User: How does an antibody grip a site where arginines crowd beside phenylalanines, so that charged and oily surfaces both need partners? The target is the Microcin J25-processing protein McjB C-terminal domain-containing protein from Sphingomonas.

Target sequence: MSPKTAPRLEDFALFAEACAALTLASLAVRFWPFRWIVASTRIGAGRQTALDPAPIALAVRRASRRLPWRIVCFQEGLATHWMLRGRGGAAQLHYGVRSDADRLSAHVWVSLWGQPVIGEEQADPHRCVATFPTPPLDA

Starting antibody Fv: VH: QVQLVQSGAEVKKPGASVKVSCKASGYTFTSFLMHWVRQAPGQGLEWMGYIYPLLGYTKYNEKFKGKATMTSDTSASTAYMELSSLRSDDTAVYYCARTMIYEDALDYWGQGTTVTVSS VL: DIVMTQSPSTLSASVGDRVTITCKASQHDYNELAWYQQKPGKAPKLLISDATSLESGVPSRFSGSGSGTEFTLTISSLQPDDFATYFCQQEEQQPLTFGQGTKLEIK

Predicted complex (target, then binder):
């Protein structure tokens, strides 16, 4: 599928966007109050009805392997969410917790129109406690 | 034509070092990652790590930290891998292979350099 | 690390046969999987990337399929040039890891 003789502009652009989104997500996790992160999940109108999330998730996973600092599921999820929302996808970011003996662990995953996009392989043992953005009550 | 040409076979004694070279041609050397992969006799393939020549950034498989040192000379379009404190179980064929910065499939490989460690 | 387990380890087949080699990942893989062919004394040659994408110059009798933890390489009609060792490699996370190999031999 990908030609190997020279970088394609589309593939490089998506990789660069993922790097930028992960960088911003890393900064947001460190410096933003949580309410700003929550607000950021509402970007975009969510009007797109046909969007393939797989290339975006792939770009984020690839960028995570290339960036020199530690990237965890929260930054991956947030970056993926932003990239989908910026394209008009009505993505949802899910936050879950799990209790292992006396330890509490958290995991973040993303869906688009109810379909898994990134992080779902570890979602099952976690109890989902929040989804962002929340659905409108009158819908 | 993309081509990766490696240095010739080496026979070394335990405790010595060896430096393998991989000269690239047919593409922009600094725009791709250069990986190193080893294959012991009759065995499978093991990823050792990569260097990104533009930045000199390296990433090592934890198994090979302290054993392997990866460098490059961008003016010569050549990647290097040095193995230190050689032991008999370092006997293998060592390949260089490249990827695009955003992919991990190794699309072009050097011919391999056999390193034999024996007394 | 993601452990890649290939089956079978050795496969005997005749020219014209349809052969299938399976690669199982120890963790979920989002189709970041490559297949390589290696002949004795030669470097591996990339056949398939991203689980299904055939590399330029690779004959159309080669195909890849699968998702999640199980991936397959299929040769639809085996040719004499296809007798070799085949490796899968996961591209999903570092360290990159390879299957132990499948040797395809003439029956």
């Amino acid at each position: 599928m990908s030609p190997k003789t020279a970088p394609r502009l589309e593939d490089f652009a998506l990789f660069a966007e993922a790097c930028a989104a992960l960088t911003l997500a890393s900064l947001a996790v460190r410096f933003w109050p949580f309410r700003w992160i929550v607000a950021s999940t509402r970007i975009g109108a969510g009007r797109q009805t046909a969007l393939d999330p797989a290339p975006i998730a792939l770009a984020v996973r690839r960028a995570s392997r290339r960036l020199p600092w530690r990237i965890v599921c929260f930054q991956e999820g947030l970056a993926t969410h932003w990239m989908l929302r910026g394209r008009g996808g009505a993505a949802q970011l899910h936050y879950g917790v799990r209790s292992d003996a006396d330890r509490l662990s958290a995991h973040v995953w993303v869906s688009l129109w109810g379909q898994p996009v990134i992080g779902e392989e570890q979602a099952d043992p976690h109890r989902c406690v929040a989804t962002f953005p929340t659905p409108p009550l009158d819908a | 034509q993309v081509q990766l040409v490696q240095s010739g076979a080496e026979v070394k004694k335990p405790g010595a070092s060896v430096k393998v070279s991989c000269k690239a041609s047919g593409y922009t050397f600094t725009s791709f990652l250069m990986h190193w992969v080893r294959q012991a006799p009759g065995q499978g393939l093991e990823w050792m790590g990569y260097i990104y020549p533009l930045l000199g950034y390296t990433k090592y498989n934890e198994k090979f930290k302290g054993k392997a040192t990866m460098t490059s000379d961008t003016s010569a379009s050549t990647a290097y891998m040095e193995l230190s404190s050689l032991r008999s179980d370092d006997t293998a064929v060592y390949y260089c292979a490249r990827t695009m910065i955003y992919e991990d499939a190794l699309d072009y490989w050097g011919q391999g350099t056999t390193v034999t460690v024996s007394s | 690390d993601i452990v890649m387990t290939q089956s079978p380890s050795t496969l005997s087949a005749s020219v014209g046969d349809r052969v299938t080699i399976t690669c199982k990942a120890s963790q979920h893989d989002y189709n970041e999987l490559a297949w390589y062919q290696q002949k004795p004394g030669k470097a591996p040659k990339l056949l398939i990337s991203d689980a299904t994408s055939l590399e330029s110059g690779v004959p159309s009798r080669f195909s890849g399929s699968g998702s999640g933890t199980e991936f397959t390489l299929t040769i639809s009609s085996l040719q004499p040039d296809d007798f070799a060792t085949y490796f899968c490699q996961q591209e999903e996370q570092q360290p990159l890891t390879f299957g132990q190999g499948t040797k395809l031999e003439i029956k």

Expert: It has to cover the nonpolar surface while compensating any charges it shields from water. Every structure and effect here comes from a computed prediction of the interface, with nothing measured in a lab. HC and LC mark the antibody's heavy and light chains, and numbering runs sequentially along each chain, without an antibody numbering scheme.

User: What does HC M100D do?

Expert: It is strongly disfavored by the calculation. HC M100, in CDR-H3, lies against target K4, A6 and P7, whereas the aspartate design has no reliable placement on the target. A charge probably suits the nonpolar alanine and proline poorly, even with a lysine nearby. The start remains the running best.

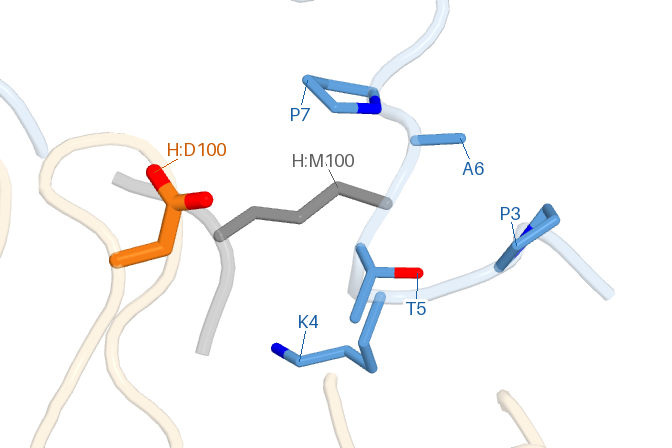
HC M100D beside target P3 through P7, with the old side chain gray, the new one orange and target residues blue. Each close-up shows one of several predicted models, with close polar atoms joined by dashes; the text goes by what most predictions agree on, which may be fewer bonds.

User: And HC L33I?

Expert: The prediction comes out about level, so leucine stays. Both side chains rest against target R66 from CDR-H1, which suggests that this contact tolerates a change in branching.

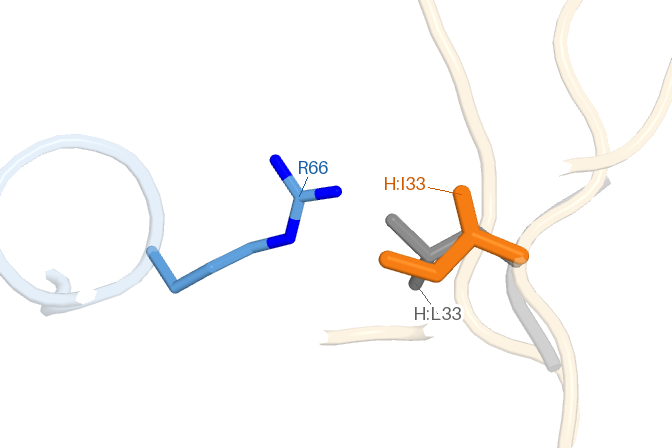
HC L33I beside target R66.

User: What about HC Y102R?

Expert: That design comes out far behind in the prediction. HC Y102, in CDR-H3, nestles among target P7, D11, F12 and F15. It hydrogen-bonds to the backbone of target R8, while its own backbone bonds to target R62. Arginine yields no trustworthy complex, plausibly because it replaces the ring with a positive charge near the target's arginines.

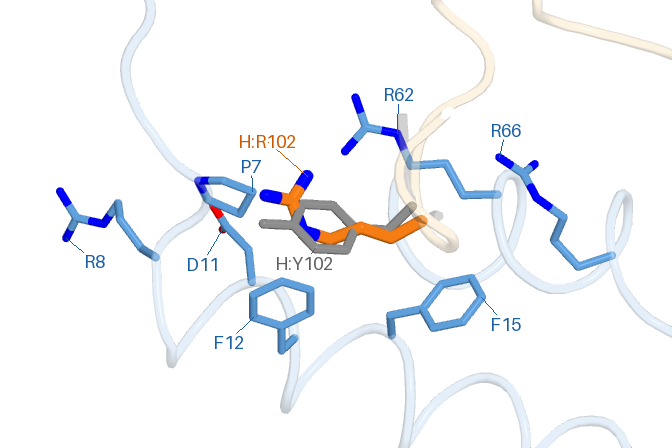
HC Y102R among target P7, D11, F12, F15, R62 and R66.

User: How does HC Y102W fare?

Expert: It is expected to hurt badly here. Tryptophan is aromatic, but it is bulkier and lacks the hydroxyl that tyrosine offers the backbone of target R8. With no dependable structure for this design, the cause remains uncertain.

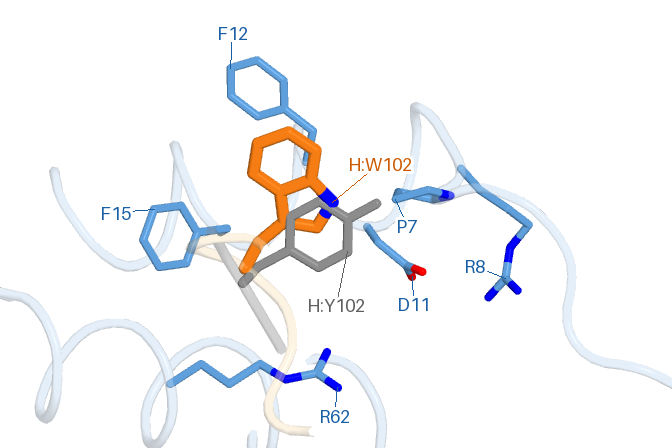
HC Y102W among target P7, R8, D11, F12, F15 and R62.

User: What happens with HC M100V?

Expert: It comes out ahead in the prediction and becomes the running best. Valine keeps the contact with target P7 and gives up methionine's contacts with target K4 and A6. Meanwhile HC T28 gains a backbone-to-backbone hydrogen bond with target T5, and HC Y108 meets target P3. A compact nonpolar side chain may let the target's N-terminal stretch settle along the HC.

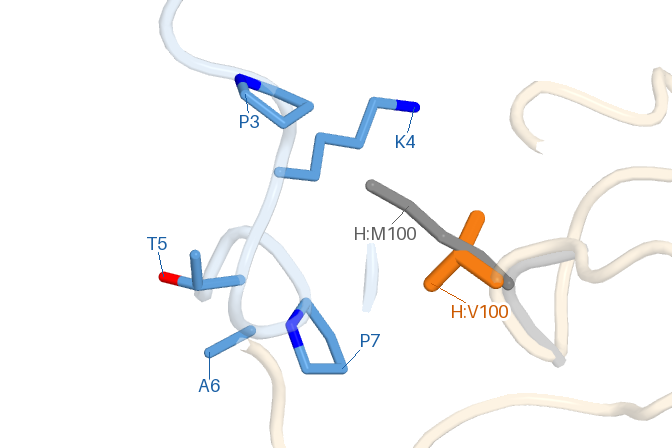
HC M100V beside target P3 through P7.

User: With that valine carried forward, what does LC Q94D do?

Expert: The calculation disfavors it. In the running best, this CDR-L3 glutamine only grazes target R65 and R66, and aspartate just brushes R65. The antibody shifts, gaining a salt bridge from HC D104 to target R62 but bringing HC E103 near the similarly charged target D11. HC Y27, T28 and S31 also lose contacts with target T5 and P7, which may outweigh the gains.

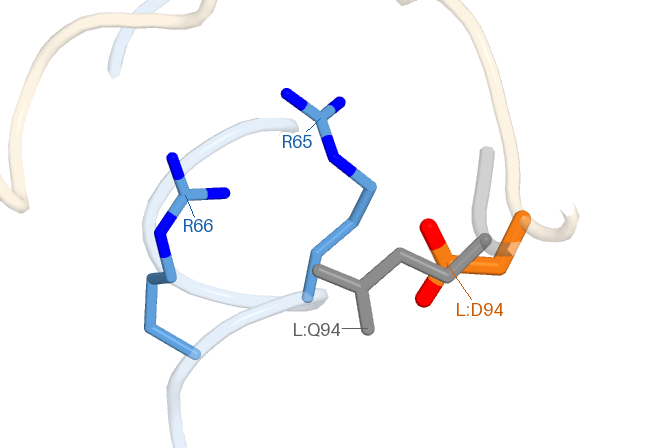
LC Q94D near target R65 and R66.

User: And HC I101Q?

Expert: This substitution is heavily disfavored by the calculation. The CDR-H3 isoleucine leans against target F12 and F15, and its backbone hydrogen-bonds to target R66. With glutamine, no convincing arrangement emerges. A polar amide is probably a poor partner for those phenylalanines.

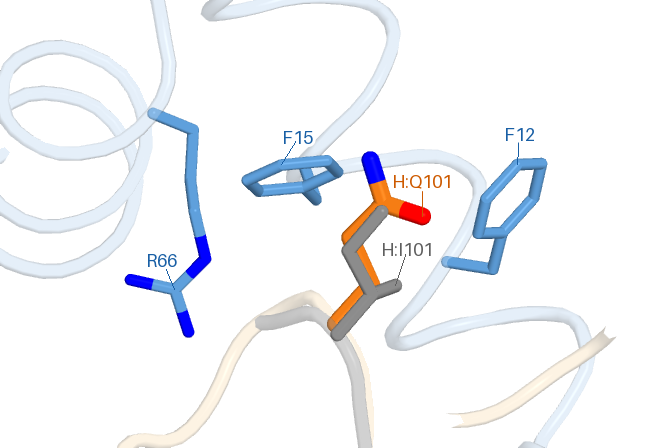
HC I101Q beside target F12, F15 and R66.

User: What is the effect of HC Y102E?

Expert: It falls far behind in the prediction, and the antibody cannot be placed with confidence. Glutamate lacks the ring that covers target P7, F12 and F15, and it would put a negative charge near target D11. Either could contribute.

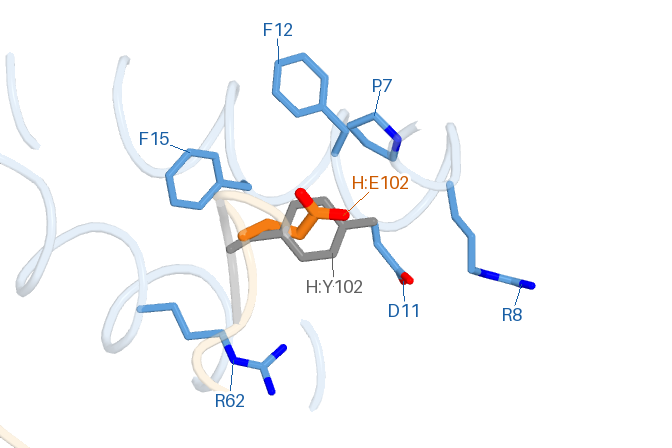
HC Y102E among target P7, R8, D11, F12, F15 and R62.

User: How about HC Y102H?

Expert: Histidine is expected to hurt, though less than glutamate. It retains the contacts with target D11, F12 and F15 and the backbone bond to target R62, but loses target P7 and the bond to the R8 backbone. HC Y27, T28 and S31 lose their contacts with target T5 and P7 as well. The smaller ring seems to do only part of tyrosine's job.

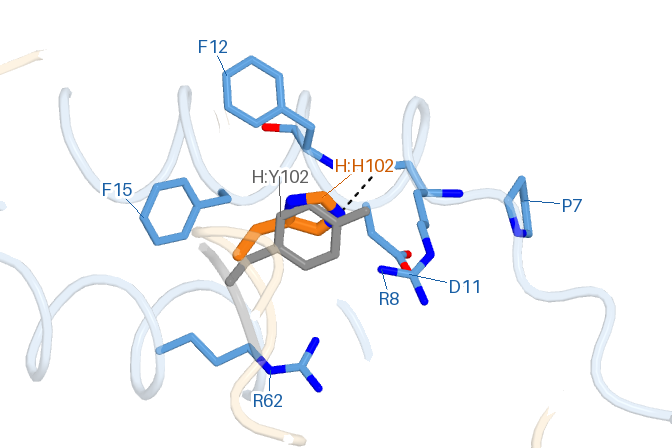
HC Y102H among target P7, R8, D11, F12, F15 and R62.

User: What does LC Q94E give?

Expert: A design that comes out behind in the prediction. Glutamate makes fuller contact with target R65 than glutamine does, but the antibody moves much as it does with aspartate. HC E103 approaches target D11, and the same CDR-H1 contacts with target T5 and P7 disappear. An acid here may draw the antibody toward the arginines at the expense of the N-terminal stretch.

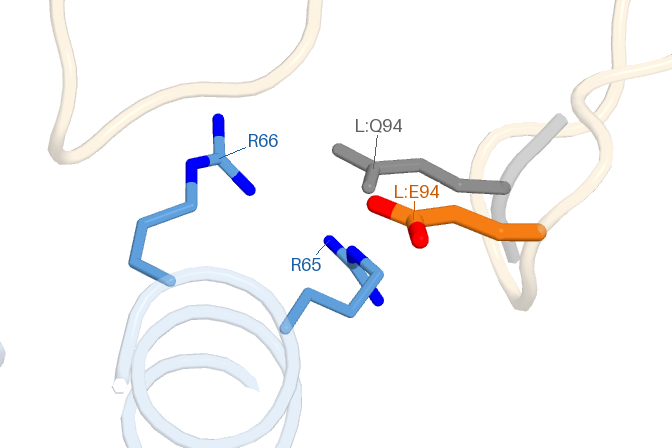
LC Q94E near target R65 and R66.

User: And LC D29I?

Expert: It is favored by the calculation and joins HC M100V in the running best. Neither residue at this CDR-L1 position makes a lasting contact with the target. Nearby, LC H28 and Y30 gain hydrogen bonds to target Q122, while LC Y30 lets go of target E121 and LC E32 loses its salt bridge to target R62. Farther off, HC T28 adds a bond to the backbone of target T5. The loop may be settling differently, but these mixed changes do not clearly explain the gain.

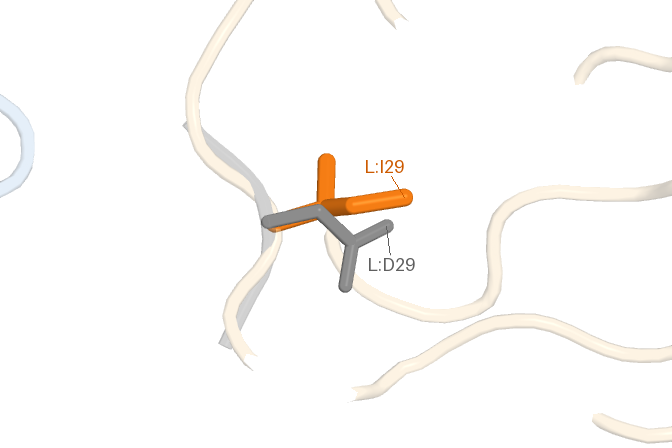
LC D29I, with no target residue close enough to be drawn.

User: On that design, what does HC Y57K do?

Expert: It is expected to hurt a great deal. The CDR-H2 tyrosine lies against target P68. Lysine instead contacts target R66 and hydrogen-bonds to the backbone of target R65 and L67. The antibody repositions, gaining LC salt bridges to target R62 but losing HC contacts with target P3 and T5. Aromatic rings pair well with proline, and the new polar contacts apparently cannot make up for what is lost.

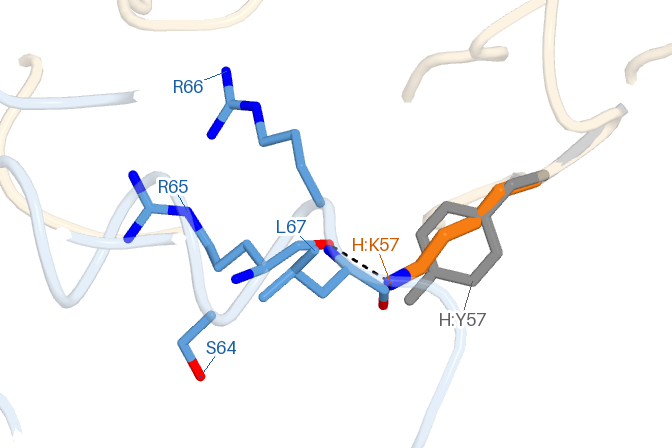
HC Y57K near target S64, R65, R66 and L67, with the old antibody laid onto the new pose.

User: What about LC Y30N?

Expert: The prediction puts it far behind. This CDR-L1 tyrosine lies along target R61 and Q122 and hydrogen-bonds to the latter, while asparagine scarcely reaches R61. The bonds from LC H28 and E92 to target Q122 go too, as does the contact of LC E32 with target L58. The long aromatic side chain probably supports this whole edge of the interface.

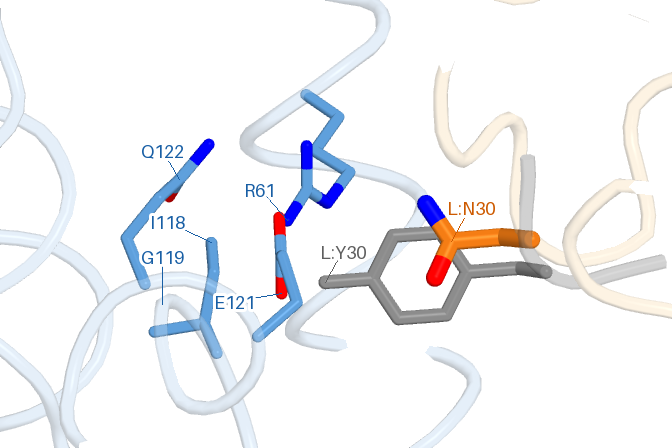
LC Y30N beside target R61, I118, G119, E121 and Q122.

User: How does HC Y102W fare in the present running best?

Expert: It comes out roughly even in the prediction, so tyrosine stays. Tryptophan covers target P7, D11, F12 and F15 and keeps the backbone bond to target R62, which it now also rests against. It loses the bond to target R8. As the antibody shifts, LC E55 meets target K4 and some HC contacts with target P3 and T5 vanish. The same substitution is strongly disfavored in the starting design, so its effect appears to depend on HC M100V, LC D29I or both.

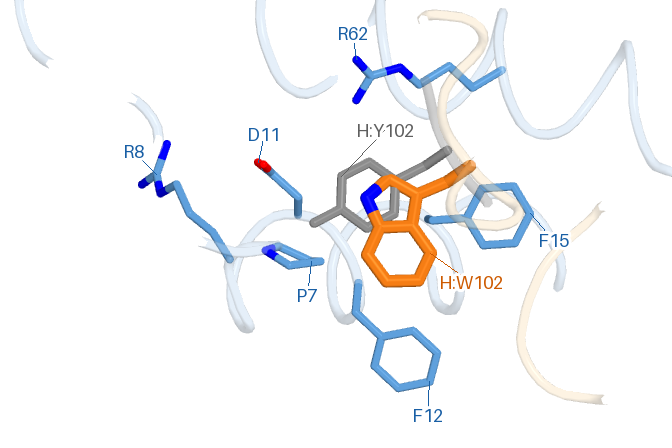
HC Y102W among target P7, R8, D11, F12, F15 and R62.

User: And HC Y108V?

Expert: The calculation is largely indifferent, and the substitution is not carried forward. Tyrosine and valine both touch target P3 from the end of CDR-H3, so this contact does not seem to need a ring.

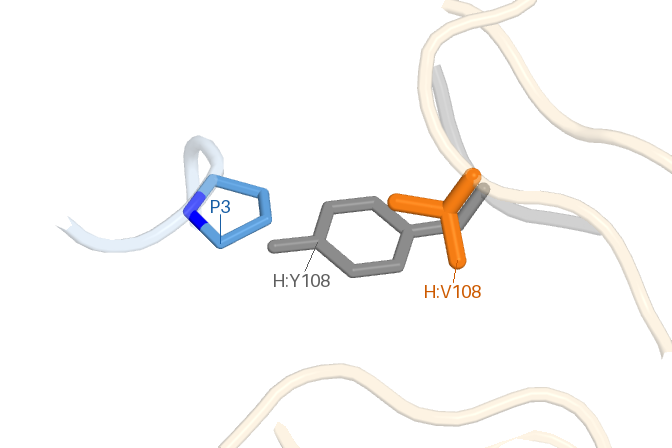
HC Y108V beside target P3.

User: What does LC E92A do?

Expert: It is expected to help and becomes the running best. The CDR-L3 glutamate forms salt bridges with target R61 and R65 and a hydrogen bond to target Q122. Alanine keeps only the backbone hydrogen bond to target R65, while LC E32 gains a salt bridge to that arginine. Perhaps removing an acid eases crowding among negative charges, though the contacts alone do not explain why the trade pays.

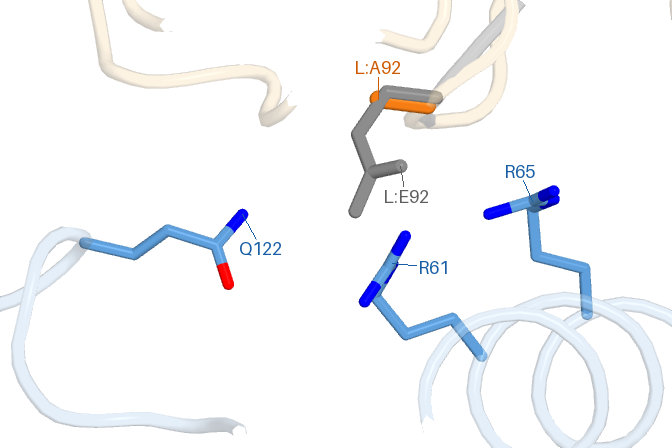
LC E92A beside target R61, R65 and Q122.

User: Which design is best overall?

Expert: The one combining HC M100V with LC D29I/E92A. It comes out far ahead of the start in the prediction, with a confidently modelled interface, although whether it really binds is unknown.

Final sequence: VH: QVQLVQSGAEVKKPGASVKVSCKASGYTFTSFLMHWVRQAPGQGLEWMGYIYPLLGYTKYNEKFKGKATMTSDTSASTAYMELSSLRSDDTAVYYCARTVIYEDALDYWGQGTTVTVSS VL: DIVMTQSPSTLSASVGDRVTITCKASQHIYNELAWYQQKPGKAPKLLISDATSLESGVPSRFSGSGSGTEFTLTISSLQPDDFATYFCQQEAQQPLTFGQGTKLEIK

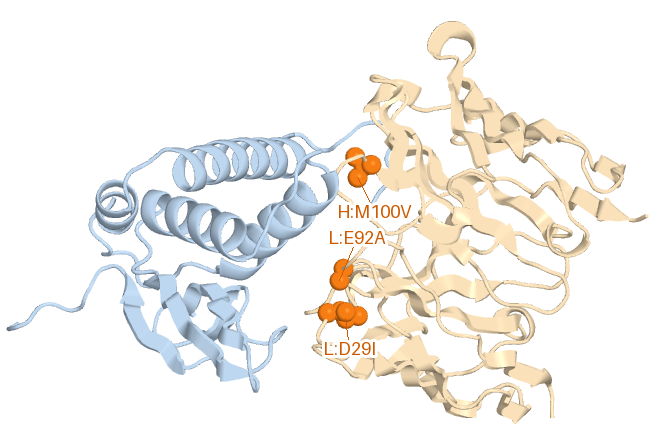
The whole final complex, with the target pale blue, the antibody pale orange and the side chains that differ from the start as orange spheres.

User: What does this target want from a binder?

Expert: The predictions favor a nonpolar core in CDR-H3: compact valine at HC 100 against target P7, isoleucine at HC 101 against target F15, and tyrosine at HC 102 spanning target P7, F12 and F15. Tryptophan matches that tyrosine in only one of the backgrounds tried. Around the core, they favor tyrosines at HC 57, against target P68, and at LC 30, against target R61 and Q122, along with CDR-H1 contacts on the target's N-terminal stretch. HC 33 tolerates isoleucine, and HC 108 tolerates valine.

In the best model, HC D104, LC E32 and LC D50 pair with the target's arginines, but more acid is not automatically better. The predictions prefer isoleucine at LC 29, alanine at LC 92 and glutamine at LC 94 to acidic residues. They argue most strongly against putting charge or a polar amide into the CDR-H3 core, and against trading the flanking tyrosines for charged or small polar side chains.